Engineer: The binder covers a patch of cysteines, lysines and nonpolar side chains spread over helices, strands and loops. The target is a predicted metal-binding protein from Acidaminococcaceae, possibly one domain of it, and the binder is a nanobody, numbered sequentially.

Target: MKKVAIIRCLDVSMRCVGASCMKSFNNRTVKFERYGDEKLELFAGLTCNGCGKTVENDEGLKKKLDRLAEEPVDVVHFSSCTNKKDKENPELKKRCPWVEKMKDYLEGKGVEVVYGTHH

Starting binder: QVQLVESGGGLVQAGGSLRLSCVVSGSISNILYMGWYRQAPGKQRELVAAINPEGYTLYVDSVKGRFTISKDNAKKTVYLQMNSLKPEDTADYFCNLVEADYELYEVWGQGTQVTVSS

In silico complex, binder last:
């Protein structure tokens, strides 16, 4: 059985309930197809602490990520809502730079990271 | 509609300094952060520095201690002070902002060329 956590964008979460992420997890679709028939536990759903916050400058974010590593959570998925769309070319998406910092921290603690949920 | 206009690029000798400016115009709401990116010929555009409204900053390791991002809210301007320039800093430099609506959106300037001669 794998313990999974989903990290969403704080600012998008102010207007989005995350239904597509939960639907993909529950139905094993898109980025969750990789687990096949393996038993999964959704250990946590959480957000970042806002743009500009890192484990170096924000105690709360560090505590949240440490809690995932100490459990340990096996895999963290960064929600598709953490990607930025180019306003003139919406099909172009780029990673959030603060997510990349969180990924590096989690991987340094032995937690696997996957980009995406329902995309 | 938000527009970003960069200026301050040019030719400079290694060890020199330049200050890039990015002026923001148009309707501005819900800006999560602004940043500077650069793109050398044949390479992907990469983050250089970013700043949020609270003044938190992020730098790529190759520019830490040499570059400083700052802002002037009254002038709606973000700056990149580039000191101790190296030939590998040669690139087109682009100003960027990220705003939240239903999704995260980013807006780009047109870029300003920086050339550092050896």
């Amino acid at each position: 059985m794998k313990k999974v956590a989903i990290i969403r964008c704080l600012d998008v979460s102010m207007r989005c309930v995350g239904a597509s992420c939960m639907k993909s997890f529950n139905n094993r679709t898109v980025k969750f197809e990789r687990y096949g028939d393996e038993k999964l536990e959704l250990f946590a759903g959480l957000t970042c602490n806002g743009c500009g916050k890192t484990v170096e400058n924000d105690e709360g974010l560090k505590k949240k990520l440490d809690r995932l590593a100490e459990e340990p959570v096996d895999v963290v998925h960064f929600s598709s809502c953490t990607n930025k769309k180019d306003k003139e070319n919406p099909e172009l998406k780029k990673r959030c730079p603060w997510v990349e910092k969180m990924k590096d921290y989690l991987e340094g603690k032995g937690v696997e990271v996957v980009y995406g949920t329902h995309h | 509609q938000v527009q970003l206009v960069e200026s301050g690029g040019g030719l400079v000798q290694a060890g020199g300094s330049l200050r890039l400016s990015c002026v923001v115009s148009g309707s501005i709401s819900n800006i999560l952060y602004m940043g500077w990116y650069r793109q050398a010929p044949g390479k992907q555009r990469e983050l250089v520095a970013a700043i949020n409204p609270e003044g938190y900053t992020l730098y790529v390791d190759s520019v830490k201690g040499r570059f400083t991002i700052s802002k002037d809210n009254a002038k709606k301007t973000v700056y990149l002070q580039m000191n101790s320039l190296k030939p590998e800093d040669t690139a087109d430099y682009f100003c960027n902002l990220v705003e939240a609506d239903y999704e995260l959106y980013e807006v780009w300037g047109q870029g300003t060329q920086v050339t550092v001669s050896s």

Analyst: The structures and binding effects here are all model predictions, and experiments might show otherwise. Each trial is compared with the baseline, the best design so far.

Engineer: Should I worry that Y33P, in CDR1, might wreck binding?

Analyst: Yes, binding is predicted to worsen. The binder's Y33 rests against target C51, P97 and W98 and hydrogen-bonds to K84. With proline, no reliable pose emerges, perhaps because it covers less surface and constrains the backbone. Tyrosine stays.

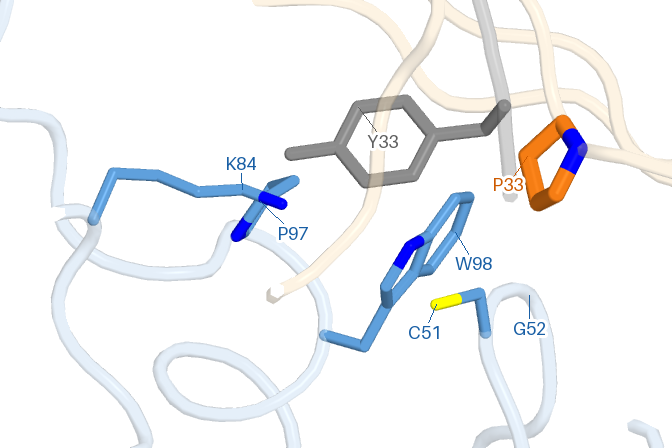
Y33P near target C51, K84, P97 and W98, with the old side chain gray, the new one orange and target residues blue. Each close-up shows one of several predicted models, with close polar atoms joined by dashes; a bond that most other predictions lack is treated as absent in the text.

Engineer: True or false: A100L, in CDR3, binds about as well as the baseline?

Analyst: False; it is predicted to bind better. Alanine only grazes target D11 and R15, whereas leucine settles against D11 and V12. The added nonpolar contact probably outweighs the loss of hydrogen bonds from binder Y37 to target K84 and binder D101 to target R15. A100L joins the baseline.

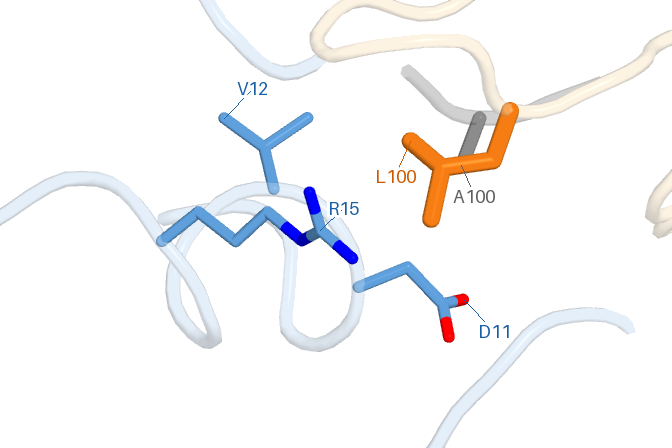
A100L beside target D11, V12 and R15.

Engineer: Does L32D, in CDR1, gain or lose affinity?

Analyst: It loses a great deal of predicted affinity. Leucine lies against target D11 and C51, and the aspartate variant cannot be placed with confidence. Trading nonpolar contact for a negative charge beside D11 is the likely problem. Leucine stays.

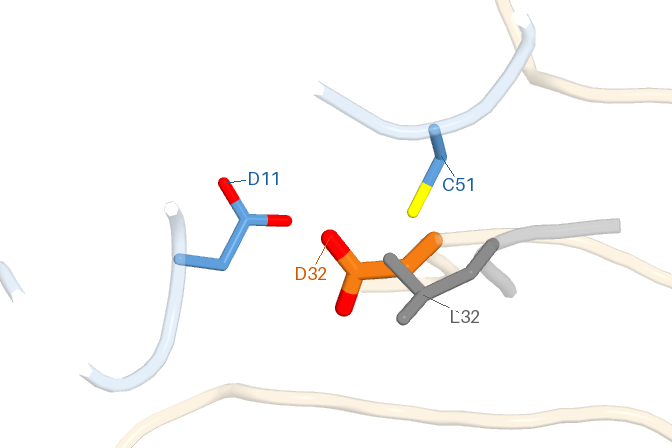
L32D beside target D11 and C51.

Engineer: Briefly: Y33Q and binding?

Analyst: The prediction is that it impairs binding, leaving the pose uncertain. Tyrosine now lies against target C51, K84, P97 and W98, and polar, flexible glutamine is presumably a poor substitute on that largely nonpolar surface. The baseline stands.

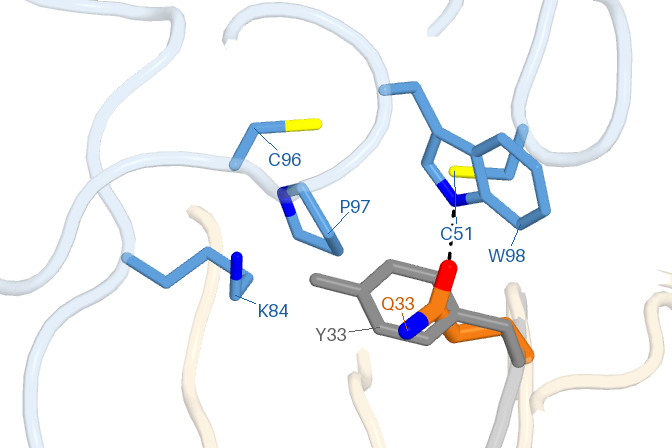
Y33Q near target C51, K84, P97 and W98.

Engineer: Does Y33G give better affinity than the baseline?

Analyst: No, far poorer predicted affinity, with no dependable pose. Glycine removes the side chain altogether, which would leave that same target patch uncovered and may loosen CDR1. It is dropped.

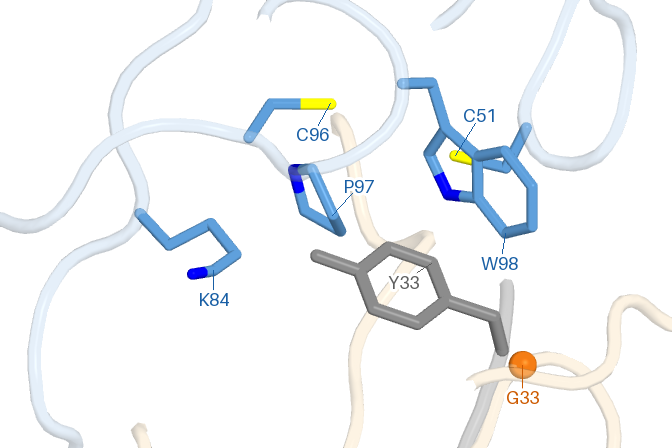
Y33G laid onto the earlier design's pose, near target C51, P97 and W98.

Engineer: Is there reason to fear that V98A, in CDR3, harms binding?

Analyst: No, predicted binding is about unchanged. Valine leans on target K84, which alanine hardly reaches, but binder Y33 and Y37 gain hydrogen bonds to that lysine and may compensate. With no advantage shown, valine stays.

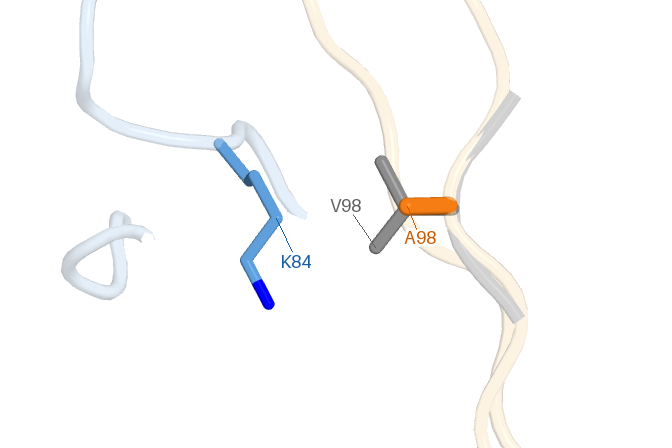
V98A beside target K84.

Engineer: My claim is that Y56L, in CDR2, and the baseline bind about equally. True?

Analyst: True, as modelled. Tyrosine touches G52, K53 and N57 in a target loop, and leucine keeps the contacts with G52 and K53. The ring and the N57 contact seem dispensable, but the baseline keeps tyrosine.

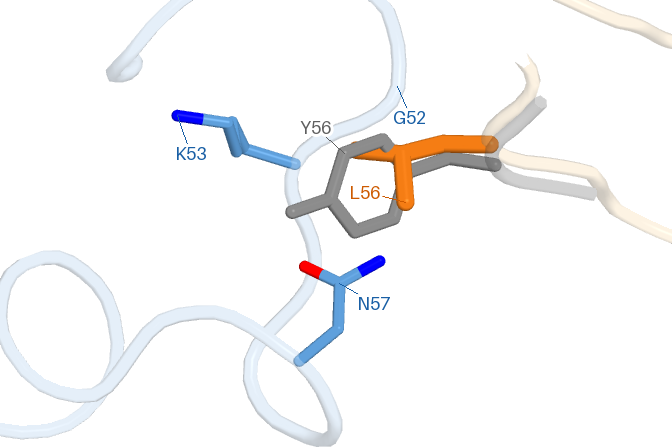
Y56L beside target G52, K53 and N57.

Engineer: Is affinity gained or lost with V107T, in CDR3?

Analyst: Gained, according to the prediction. Valine sits against target K87, while the similarly sized but polar threonine only brushes it. Binder Y37 regains its hydrogen bond to target K84, though binder Y33 and Y105 lose contact with K84 and K87 respectively. These shifts don't clearly explain the gain. V107T is carried forward.

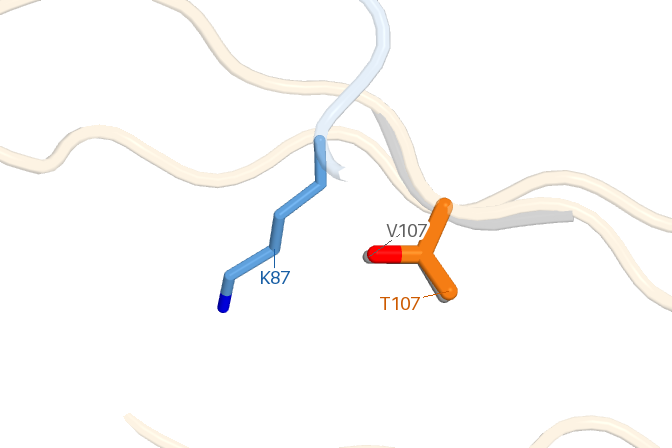
V107T beside target K87.

Engineer: In short, what does L58W, in CDR2, do to binding?

Analyst: It greatly improves predicted binding. Leucine contacts target P97, W98 and K101; tryptophan gives up P97 but stays against the other two. Its broad ring plausibly suits both the aromatic W98 and the nonpolar stem of K101. Binder E54 also gains a salt bridge to target K53, and binder K64 is no longer near the like-charged K101, though Y37 loses its hydrogen bond again. L58W enters the baseline.

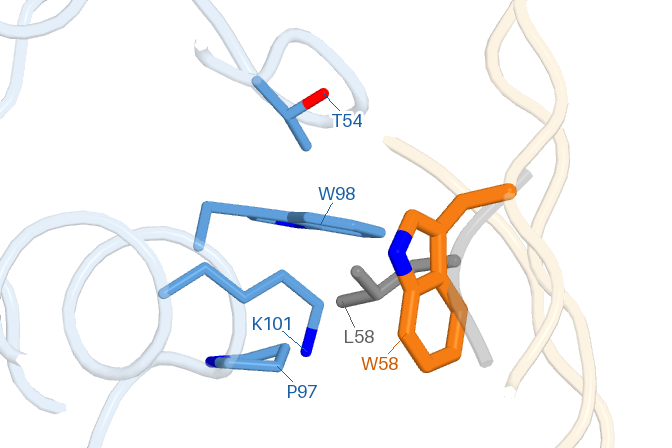
L58W near target P97, W98 and K101.

Engineer: Does E106K, in CDR3, beat the baseline on affinity?

Analyst: No, predicted affinity is far poorer. The glutamate forms a salt bridge with target K84, and its backbone hydrogen-bonds to those of K85 and K87. The lysine variant has no trustworthy pose. Although glutamate sits near the target's negative D86, a positive charge among these lysines is probably much more costly. Glutamate stays.

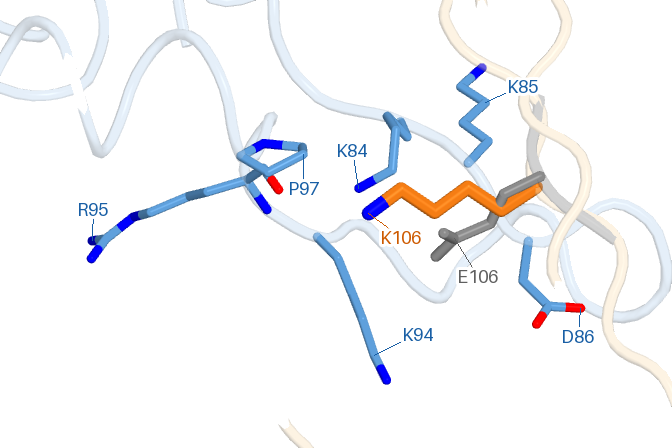
E106K laid onto the earlier design's pose, near target K84, K85 and D86.

Engineer: Could Y105W, next door in CDR3, ruin binding?

Analyst: No, it is expected to leave binding much as it is. Both rings lie against target K85 and K87. Tryptophan also reaches P90, to no evident benefit, so tyrosine stays.

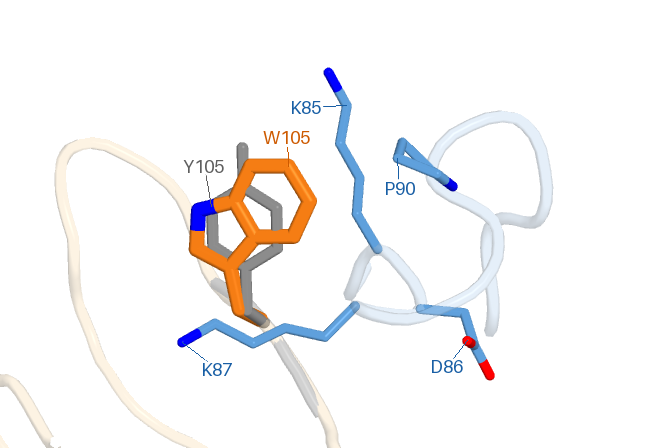
Y105W near target K85, K87 and P90.

Engineer: True or false: L104M, also in CDR3, roughly matches the baseline?

Analyst: True, in predicted binding. Leucine nestles among target C9, V12, T82 and K84, with a backbone hydrogen bond to K85. Methionine keeps all of this except V12, which binder L100 also stops touching. A flexible nonpolar chain of similar size apparently fits well enough, but leucine stays.

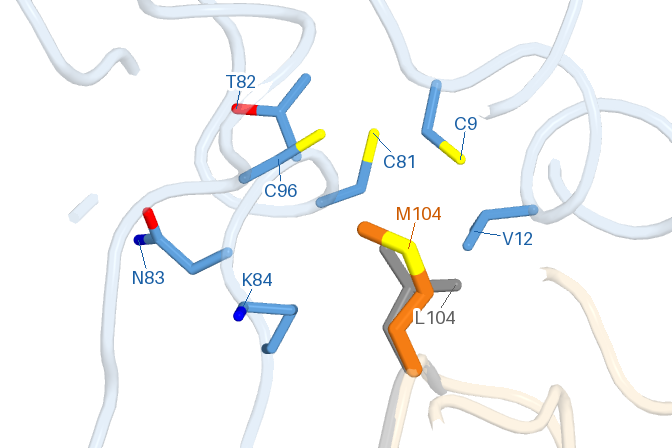
L104M among target C9, V12, T82 and K84.

Engineer: Do Y33F in CDR1 and Y56L in CDR2 together gain or lose affinity?

Analyst: They gain predicted affinity. Phenylalanine keeps tyrosine's contacts with target C51, P97 and W98, while position 56 holds K53 and trades N57 for G52. The salt bridge from binder E54 to target K53 disappears. Shedding a hydroxyl may suit the nonpolar patch at 33, but Y56L was tested alone only on an earlier baseline, so the credit belongs to the pair. Both changes are kept.

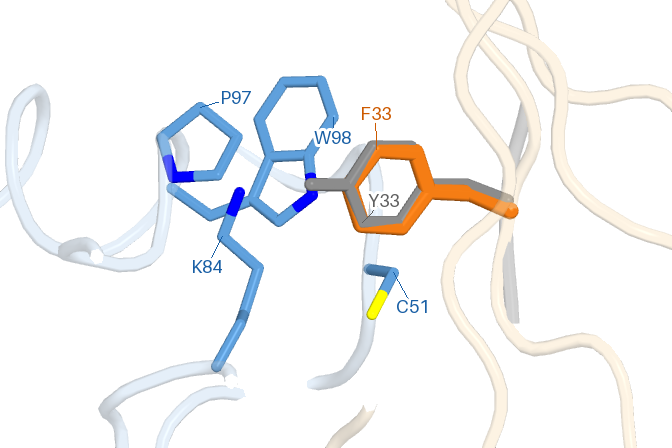
Y33F near target C51, P97 and W98.

Engineer: Briefly: L104W and binding?

Analyst: It severely impairs predicted binding. Tryptophan keeps target C9, K84 and the backbone bond to K85, but exchanges leucine's contacts with V12, T82 and N83 for C51 and C96. Since methionine is tolerated, the rigid ring is probably too bulky for leucine's niche. The change is dropped.

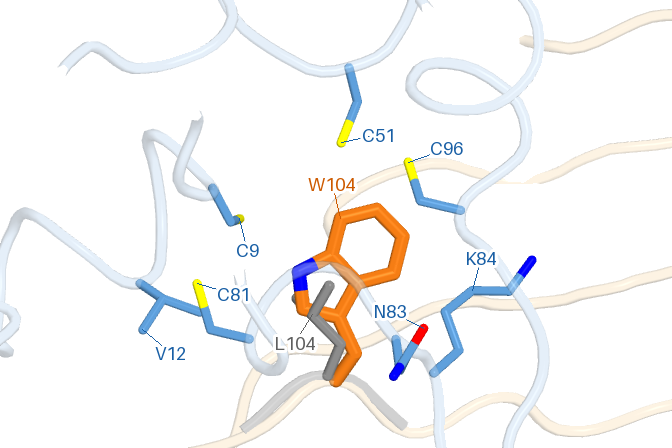
L104W among target C9, V12, C51, K84 and C96.

Engineer: Does L32N improve on the baseline's affinity?

Analyst: No, computed affinity is poorer. Asparagine still touches target C51 and hydrogen-bonds to D11 where leucine leaned on it, but binder L104 loses contact with target C9 and T82. Together with the aspartate trial, this suggests position 32 prefers a nonpolar side chain, even over a hydrogen bond. Leucine stays.

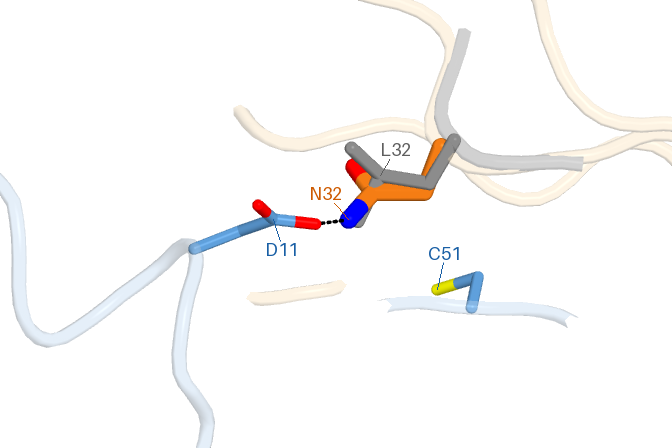
L32N beside target D11 and C51.

Engineer: Should I be concerned that F33I might spoil binding?

Analyst: No, predicted binding is about the same. Isoleucine keeps target C51 and W98 and lets go of P97. Given the results with proline, glutamine and glycine, hydrophobic bulk seems to matter here more than an aromatic ring. Phenylalanine stays.

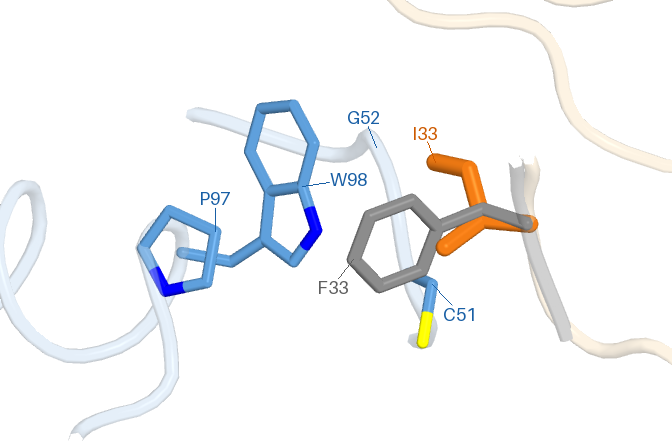
F33I near target C51, P97 and W98.

Engineer: Which design comes out best overall?

Analyst: The one carrying Y33F, Y56L, L58W, A100L and V107T. It is predicted to bind far better than the start, with a confidently modelled interface.

Final binder: QVQLVESGGGLVQAGGSLRLSCVVSGSISNILFMGWYRQAPGKQRELVAAINPEGLTWYVDSVKGRFTISKDNAKKTVYLQMNSLKPEDTADYFCNLVELDYELYETWGQGTQVTVSS

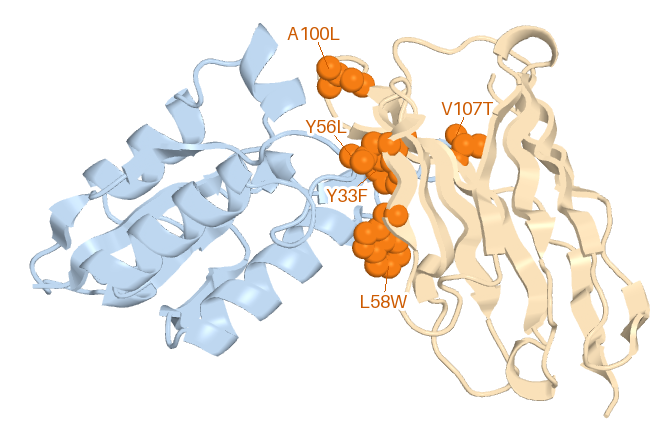
The whole final complex, with the target pale blue, the binder pale orange and side chains that differ from the start as orange spheres.

Engineer: So what does this target want from a binder?

Analyst: The predictions favor nonpolar coverage of its hydrophobic patches. That means leucine at binder position 32 against target D11 and C51, a sizeable hydrophobic residue at 33 against C51 and W98, and tryptophan at 58 against W98 and K101. In CDR3 they favor leucine at 100 against V12, leucine or methionine at 104 near C9, and glutamate at 106 facing K84, with the backbones of 104 and 106 bonding to the target's lysine-rich stretch.

Threonine is preferred to valine at 107, for unclear reasons, while 56, 98 and 105 tolerate the changes tried. The predictions argue against aspartate or asparagine at 32, glycine, proline or glutamine at 33, a bulky ring at 104 and a positive charge at 106.